Side-chain changes in a minibinder against a Rap1a immunity protein

The target is a Rap1a immunity protein domain-containing protein from Enterobacterales.

Target sequence: MKKFDVLIIAFGFISHFAYSNDLSASDEAAVEVGQFLSMPGVAVELGAVPGHEGAIAPLMLGAARKFNDQAKAHGVNCEQAGQTYGSLMSKMNDENPTPHGGILVRLLSAYQLADCKERI

Starting binder sequence: PLSFEEFVENNEREMRILRAIIKVYGRLVRRGVSQRFLQRFLRWKAEVLQLDDIDEEAARRRLREFEEAARRQ

Co-folded model of the target and the binder:
């Protein structure tokens, strides 16, 4: 193996291992959302096609972060923001129910709350 | 400053648009549009989702335009 190839592999492995061992609560919740959305059939319920599931989690996690940014800007504390987010996500799921929607609401709400507490 | 109800309404609107984007993306992929077409769609998606106050009517019009353009390919 060439020296350059060994360095690239080792660097990538070290970076992944370090991040996995020091994840915040919001990072752990984000991983769980991503893992759940990667399960067969789950992202398809939201309109994704097989092989394109990876784009869904960043969008939903990003929307949760933006919700928290707006909550901070409007003086909404994390307890109230969490209750509001959960109610909103449940309402949207009730309007367009999917087999995994309830679990997804809970996982995203856990991420939203952890992110709020850490950043707001 | 926005009222609590306006805060909730703004976020509900964004979540509706996010769901619509996901569904249109899936339809574009199933239709078999080119990778270049998908990259144009994803670039537009990134631009619109960075806005603090998304114009829902404009976003939905743009989504219809993408689907119409896809039918011509």
């Amino acid at each position: 193996m060439k020296k350059f190839d060994v360095l690239i592999i080792a660097f990538g492995f070290i970076s992944h291992f370090a991040y996995s061992n020091d994840l915040s609560a919001s990072d752990e919740a984000a991983v769980e959302v991503g893992q759940f959305l990667s399960m067969p059939g789950v992202a398809v319920e939201l309109g994704a096609v097989p092989g394109h599931e990876g784009a869904i989690a960043p969008l939903m996690l990003g929307a949760a972060r933006k919700f928290n940014d707006q909550a901070k800007a409007h003086g909404v504390n994390c307890e109230q923001a969490g209750q509001t987010y959960g109610s909103l996500m449940s309402k949207m799921n009730d309007e367009n129910p999917t087999p995994h929607g309830g679990i997804l609401v809970r996982l995203l709400s856990a991420y939203q709350l952890a992110d709020c507490k850490e950043r707001i | 400053p926005l009222s609590f109800e306006e805060f909730v309404e703004n976020n509900e609107r964004e979540m509706r648009i996010l769901r619509a984007i996901i569904k249109v993306y899936g339809r574009l992929v199933r239709r078999g549009v080119s990778q270049r077409f998908l990259q144009r769609f994803l670039r537009w998606k990134a631009e619109v989702l960075q806005l603090d106050d998304i114009d829902e009517e404009a976003a939905r019009r743009r989504l219809r335009e993408f689907e119409e353009a896809a039918r011509r390919q």

Every structure here, and every gain, loss or tie, is estimated by computation rather than measured.

What does I22→W, in the binder's first helix, do to the starting design, our first reference? It is predicted to weaken binding. The isoleucine rests against target residues L46, G47 and I56, and tryptophan may be too bulky for that space. This is only an inference, since the variant cannot be placed reliably on the target.

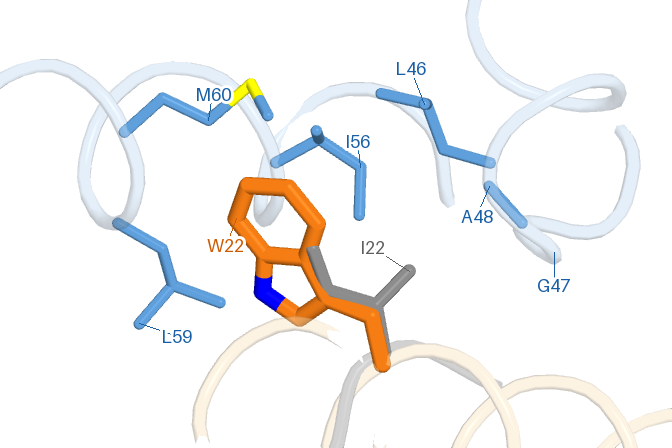
I22→W laid onto the reference's pose near target L46, G47 and I56, with the old side chain gray, the new one orange and target residues blue. Each close-up shows one of several predicted models, with close polar atoms joined by dashes; the discussion ignores those that don't recur across predictions.

How does M15→V, in the same helix, fare? It comes out behind in the prediction. Methionine reaches a hydrophobic patch formed by target Y85, L88, M89 and M92. A short, branched valine probably cannot reach as far, though there is no dependable model of this complex to check.

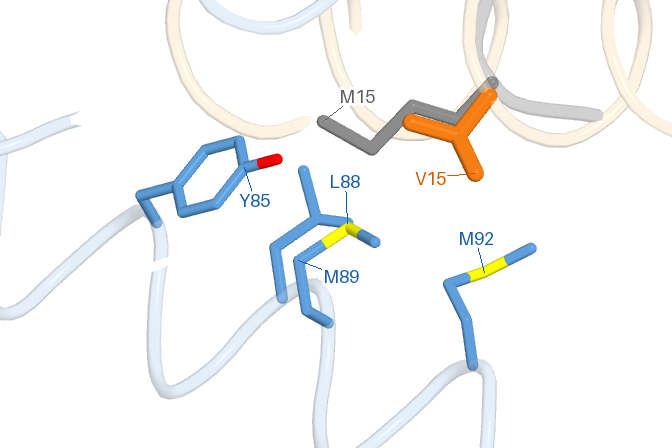
M15→V with target Y85, L88, M89 and M92.

What about F7→V, near the start of that helix? The modelled interface improves greatly, and this variant becomes the reference. Phenylalanine touches target F67, Q70, A71 and V76, while valine keeps only Q70. The binder's F4, however, takes over the contacts with F67 and A71, which suggests that this patch suits one aromatic ring better than two.

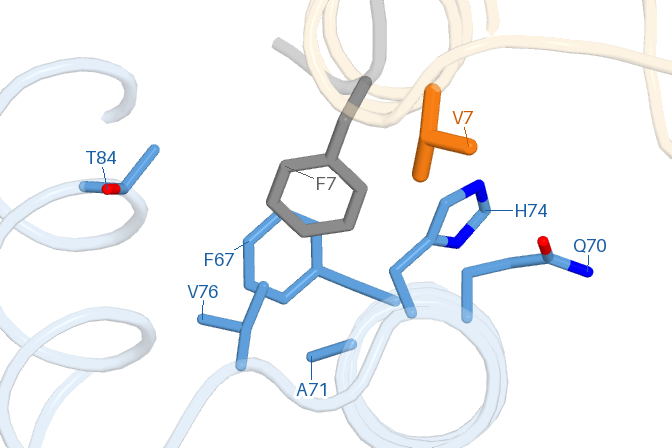
F7→V beside target F67, Q70, A71 and V76.

What does a methyl group do when G26→A adds it farther along the helix? The change is predicted to weaken binding. Glycine only grazes target V49, whereas alanine presses against it. Although alanine generally favors helices, the binder may approach this target loop too closely to accommodate a side chain.

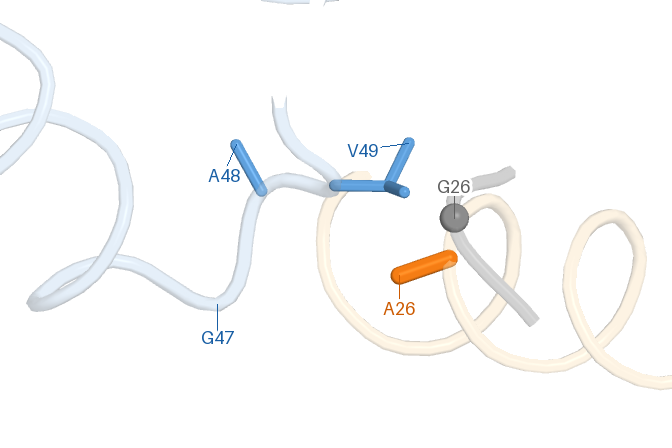
G26→A near target G47, A48 and V49.

How does F4→H compare with the reference? The modelled interface deteriorates. Phenylalanine covers target F67, A71, H74 and V76. Histidine touches target H74 and T84, with a backbone hydrogen bond to H74, but leaves the other three. A smaller, more polar ring seems a poorer match for those hydrophobic residues.

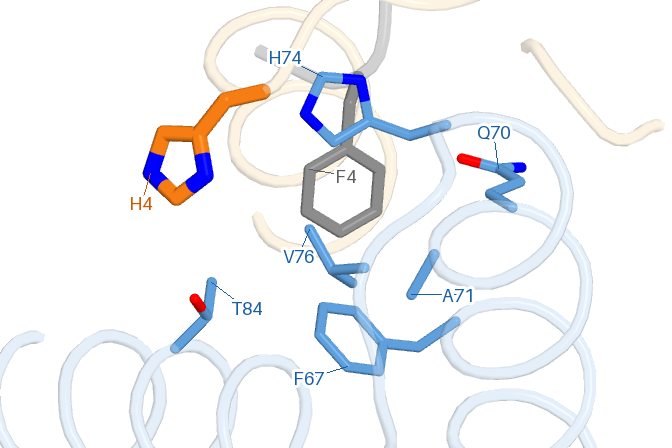
F4→H with target F67, A71, H74, V76 and T84.

What happens when I22→L swaps one isomer for another? Predicted binding weakens sharply. In the current reference, isoleucine meets target A48 and I56. Leucine keeps I56 but trades A48 for L46, and binder K45 loses target L59. Since size and hydrophobicity hardly change, the shape of the side chain probably matters here.

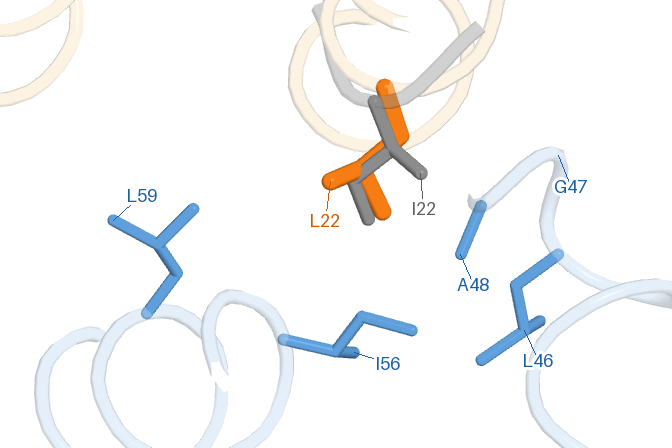
I22→L among target L46, A48, I56 and L59.

What follows from the positive charge of M15→R? This variant falls far behind in the prediction. Methionine now lies against target M60, M89 and M92. Arginine keeps the last two and hydrogen-bonds to target Y85, but that bond likely cannot repay the cost of placing a charge in such oily surroundings.

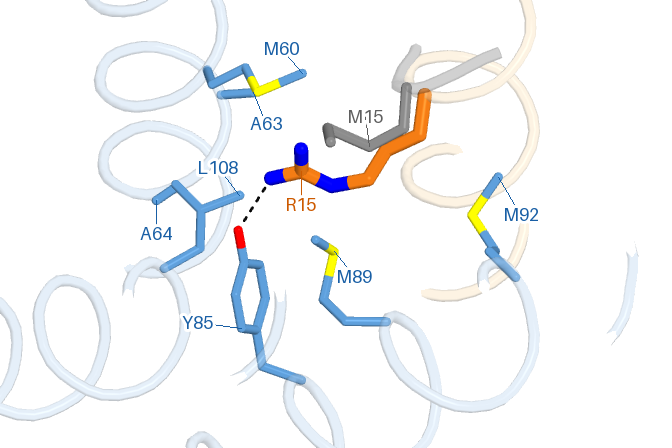
M15→R with target M60, Y85, M89 and M92.

Where does F4→V leave the design? It is predicted to bind more weakly. Of the phenylalanine's target partners, F67, A71, H74 and V76, valine retains only H74, and binder V8 loses target T84. As with histidine, uncovering the hydrophobic patch is a plausible cause.

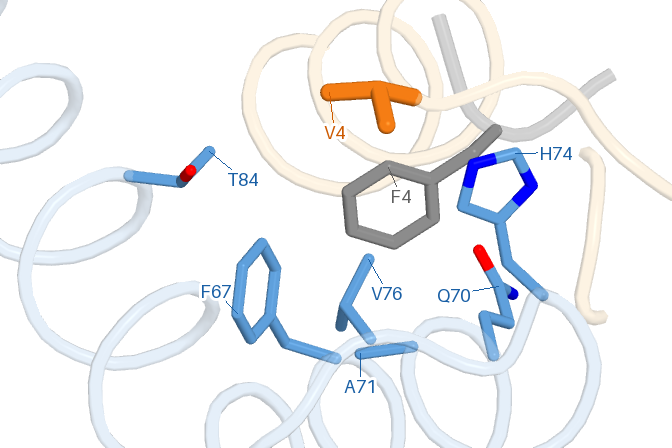
F4→V beside target F67, A71, H74 and V76.

How does V29→F, near the end of the first helix, turn out? The modelled interface worsens. Both side chains touch target V49 and H52, so the larger ring finds no new partner. Other contacts appear, including binder Y25 with target V49, so the contacts alone do not explain the decline.

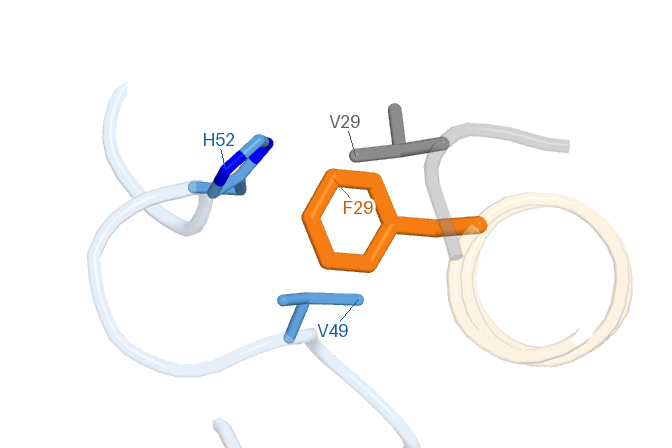
V29→F with target V49 and H52.

What is the effect of K23→M, which removes a charge from the first helix? It comes out behind in the prediction. Lysine lies against target L46, while methionine only brushes L46 and G47. That looser fit may outweigh a new hydrogen bond from binder R19 to the backbone of target E45.

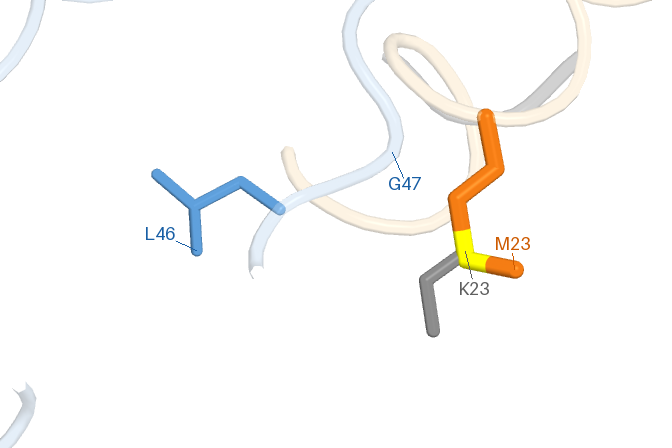
K23→M near target L46 and G47.

What if G26→Y puts an aromatic ring in place of the glycine? The modelled interface deteriorates badly. Where glycine just skims target V49, tyrosine contacts target G47, A48, V49, H52 and I56 and hydrogen-bonds to the H52 backbone. Meanwhile binder E14, M15 and I22 lose target A63, M60 and A48, respectively. The ring may gain its local contacts by unseating the rest of the helix.

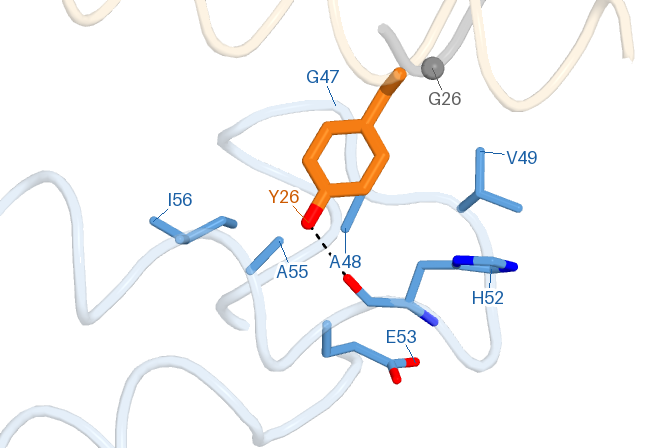
G26→Y among target G47, A48, V49, H52 and I56.

And G26→N, with a smaller, polar side chain? It is predicted to weaken binding greatly, and no trustworthy bound arrangement emerges. With alanine, tyrosine and asparagine all behind glycine, the simplest reading is that the spot facing target V49 is best left without a side chain.

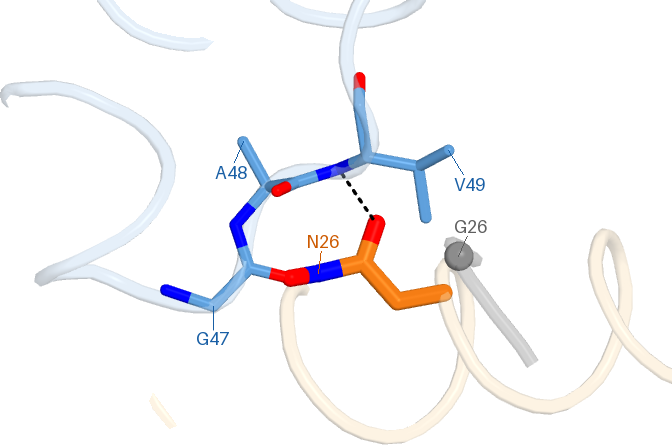
G26→N near target G47, A48 and V49.

What does F4→W do? It is predicted to strengthen binding, and it joins F7→V in the reference. Tryptophan keeps the phenylalanine's contacts with target F67, A71, H74 and V76 and adds Q70. Together with the histidine and valine results, this points to a preference for a broad, largely nonpolar ring.

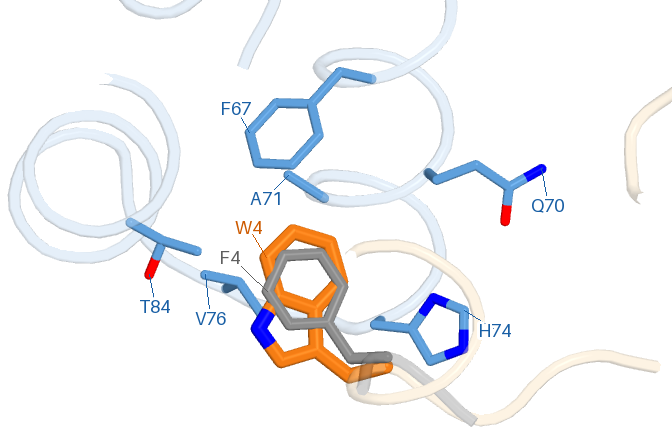
F4→W with target F67, Q70, A71, H74 and V76.

How does M15→L fare against this new reference? It trails in the prediction. Methionine here touches target M89 and M92, whereas leucine touches L88 and M92. Binder E14 also loses target A63, and binder K45 loses target L59. Leucine stays hydrophobic but, in this setting, may follow the surface less well than flexible methionine.

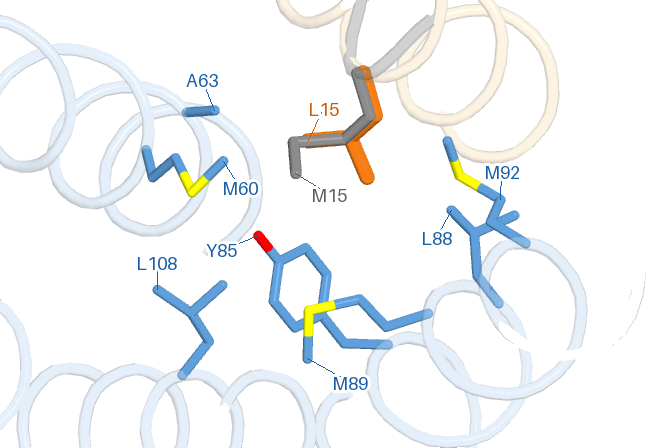
M15→L beside target A63, L88, M89 and M92.

What comes of K45→A, in the binder's second helix? The variant comes out ahead in the prediction and becomes the reference. Lysine leans on target L59, which alanine scarcely reaches. Elsewhere, binder V8 gains target L88 and binder N11 leaves that residue and hydrogen-bonds to target Q70, while binder E12 shifts from target L88 and M92 to K91. Removing a long, charged side chain beside a leucine may let the binder settle better.

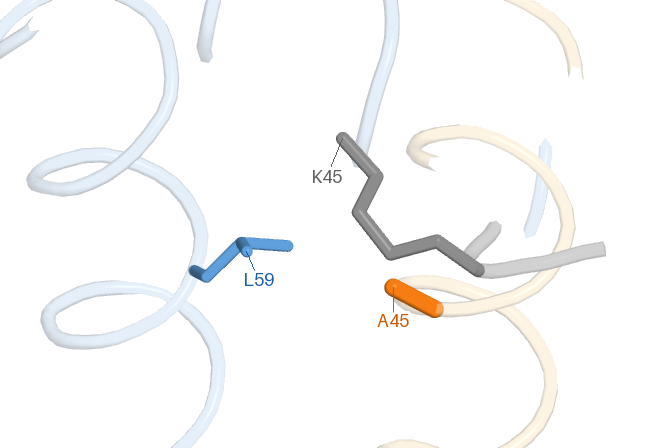
K45→A with target L59.

How does L2→V, in the binder's opening loop, compare? Predicted binding is about the same, so the reference keeps leucine. Either residue makes a backbone hydrogen bond to target H74, an interaction that presumably depends little on the side chain.

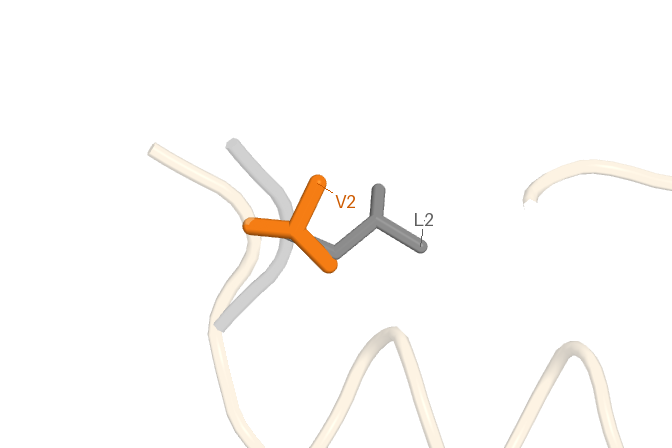
L2→V, with no target residue close enough to draw.

What does the charge reversal R43→E do in the second helix? The modelled interface holds level, and the change is not carried forward. Neither arginine nor glutamate makes a lasting contact with the target, which probably explains the tolerance.

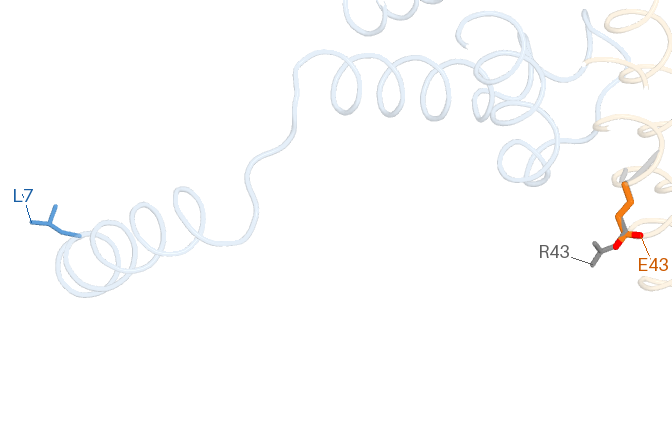
R43→E with target L7.

What happens to M15→L now that the reference carries K45→A? It roughly ties in the prediction, and methionine stays. Methionine touches target Y85, L88, M89 and M92, and leucine keeps all but Y85. Holding on to M89 this time may be why it costs so little. The same change can evidently rank differently as the rest of the binder changes.

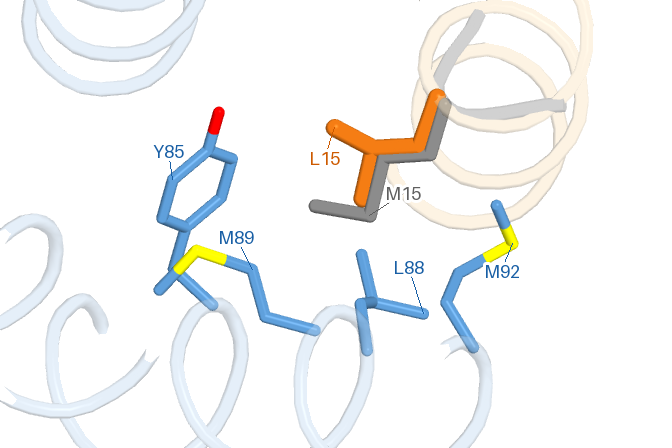
M15→L with target Y85, L88, M89 and M92.

What about E47→D, which shortens an acidic side chain in the second helix? Predicted binding is essentially unchanged, and the reference stands. The charge is preserved, and neither residue engages the target consistently.

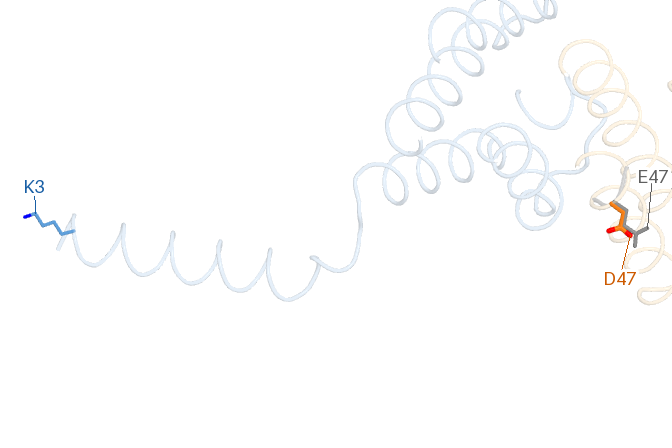
E47→D with target K3.

The best design overall carries F7→V, F4→W and K45→A. It comes out far ahead of the starting design in the prediction, with a confidently modelled interface.

Final binder sequence: PLSWEEVVENNEREMRILRAIIKVYGRLVRRGVSQRFLQRFLRWAAEVLQLDDIDEEAARRRLREFEEAARRQ

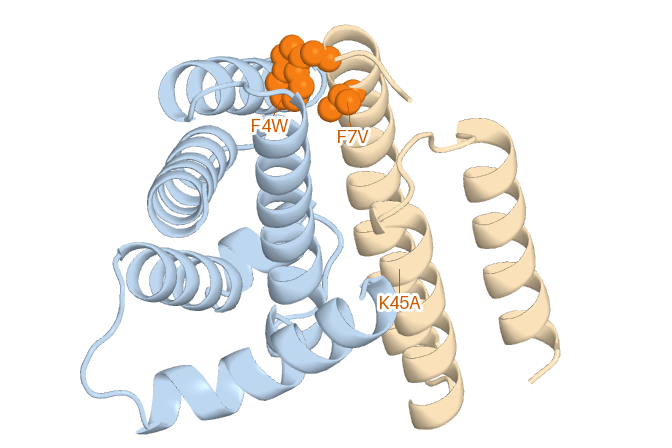
The whole final complex, with the target pale blue, the binder pale orange and the changed side chains W4, V7 and A45 as orange spheres.

The predictions favor a binder that lays one long helix across this target's hydrophobic patches. Binder position 4 does best with a large aromatic ring over target F67, A71, H74 and V76, paired with a small residue such as valine at binder position 7. Binder position 15 favors methionine against target Y85, L88, M89 and M92, with leucine tolerated in one setting. Toward the target loop around A48 and V49, the binder does best with isoleucine at 22, lysine at 23, glycine at 26 and valine at 29. In its second helix, alanine is preferred to lysine at 45, beside target L59.

Polar contacts accompany this core in the final model, though no variant changes them directly. Binder E12 and E14 form salt bridges with target K91 and K66, and binder N11 and Y25 hydrogen-bond to target Q70 and H52. Binder positions 2, 43 and 47 tolerate the changes tried. The predictions disfavor a smaller or more polar residue at binder position 4, a short or charged one at 15, leucine or tryptophan at 22, and added bulk at 26 or 29, even when it brings more contacts.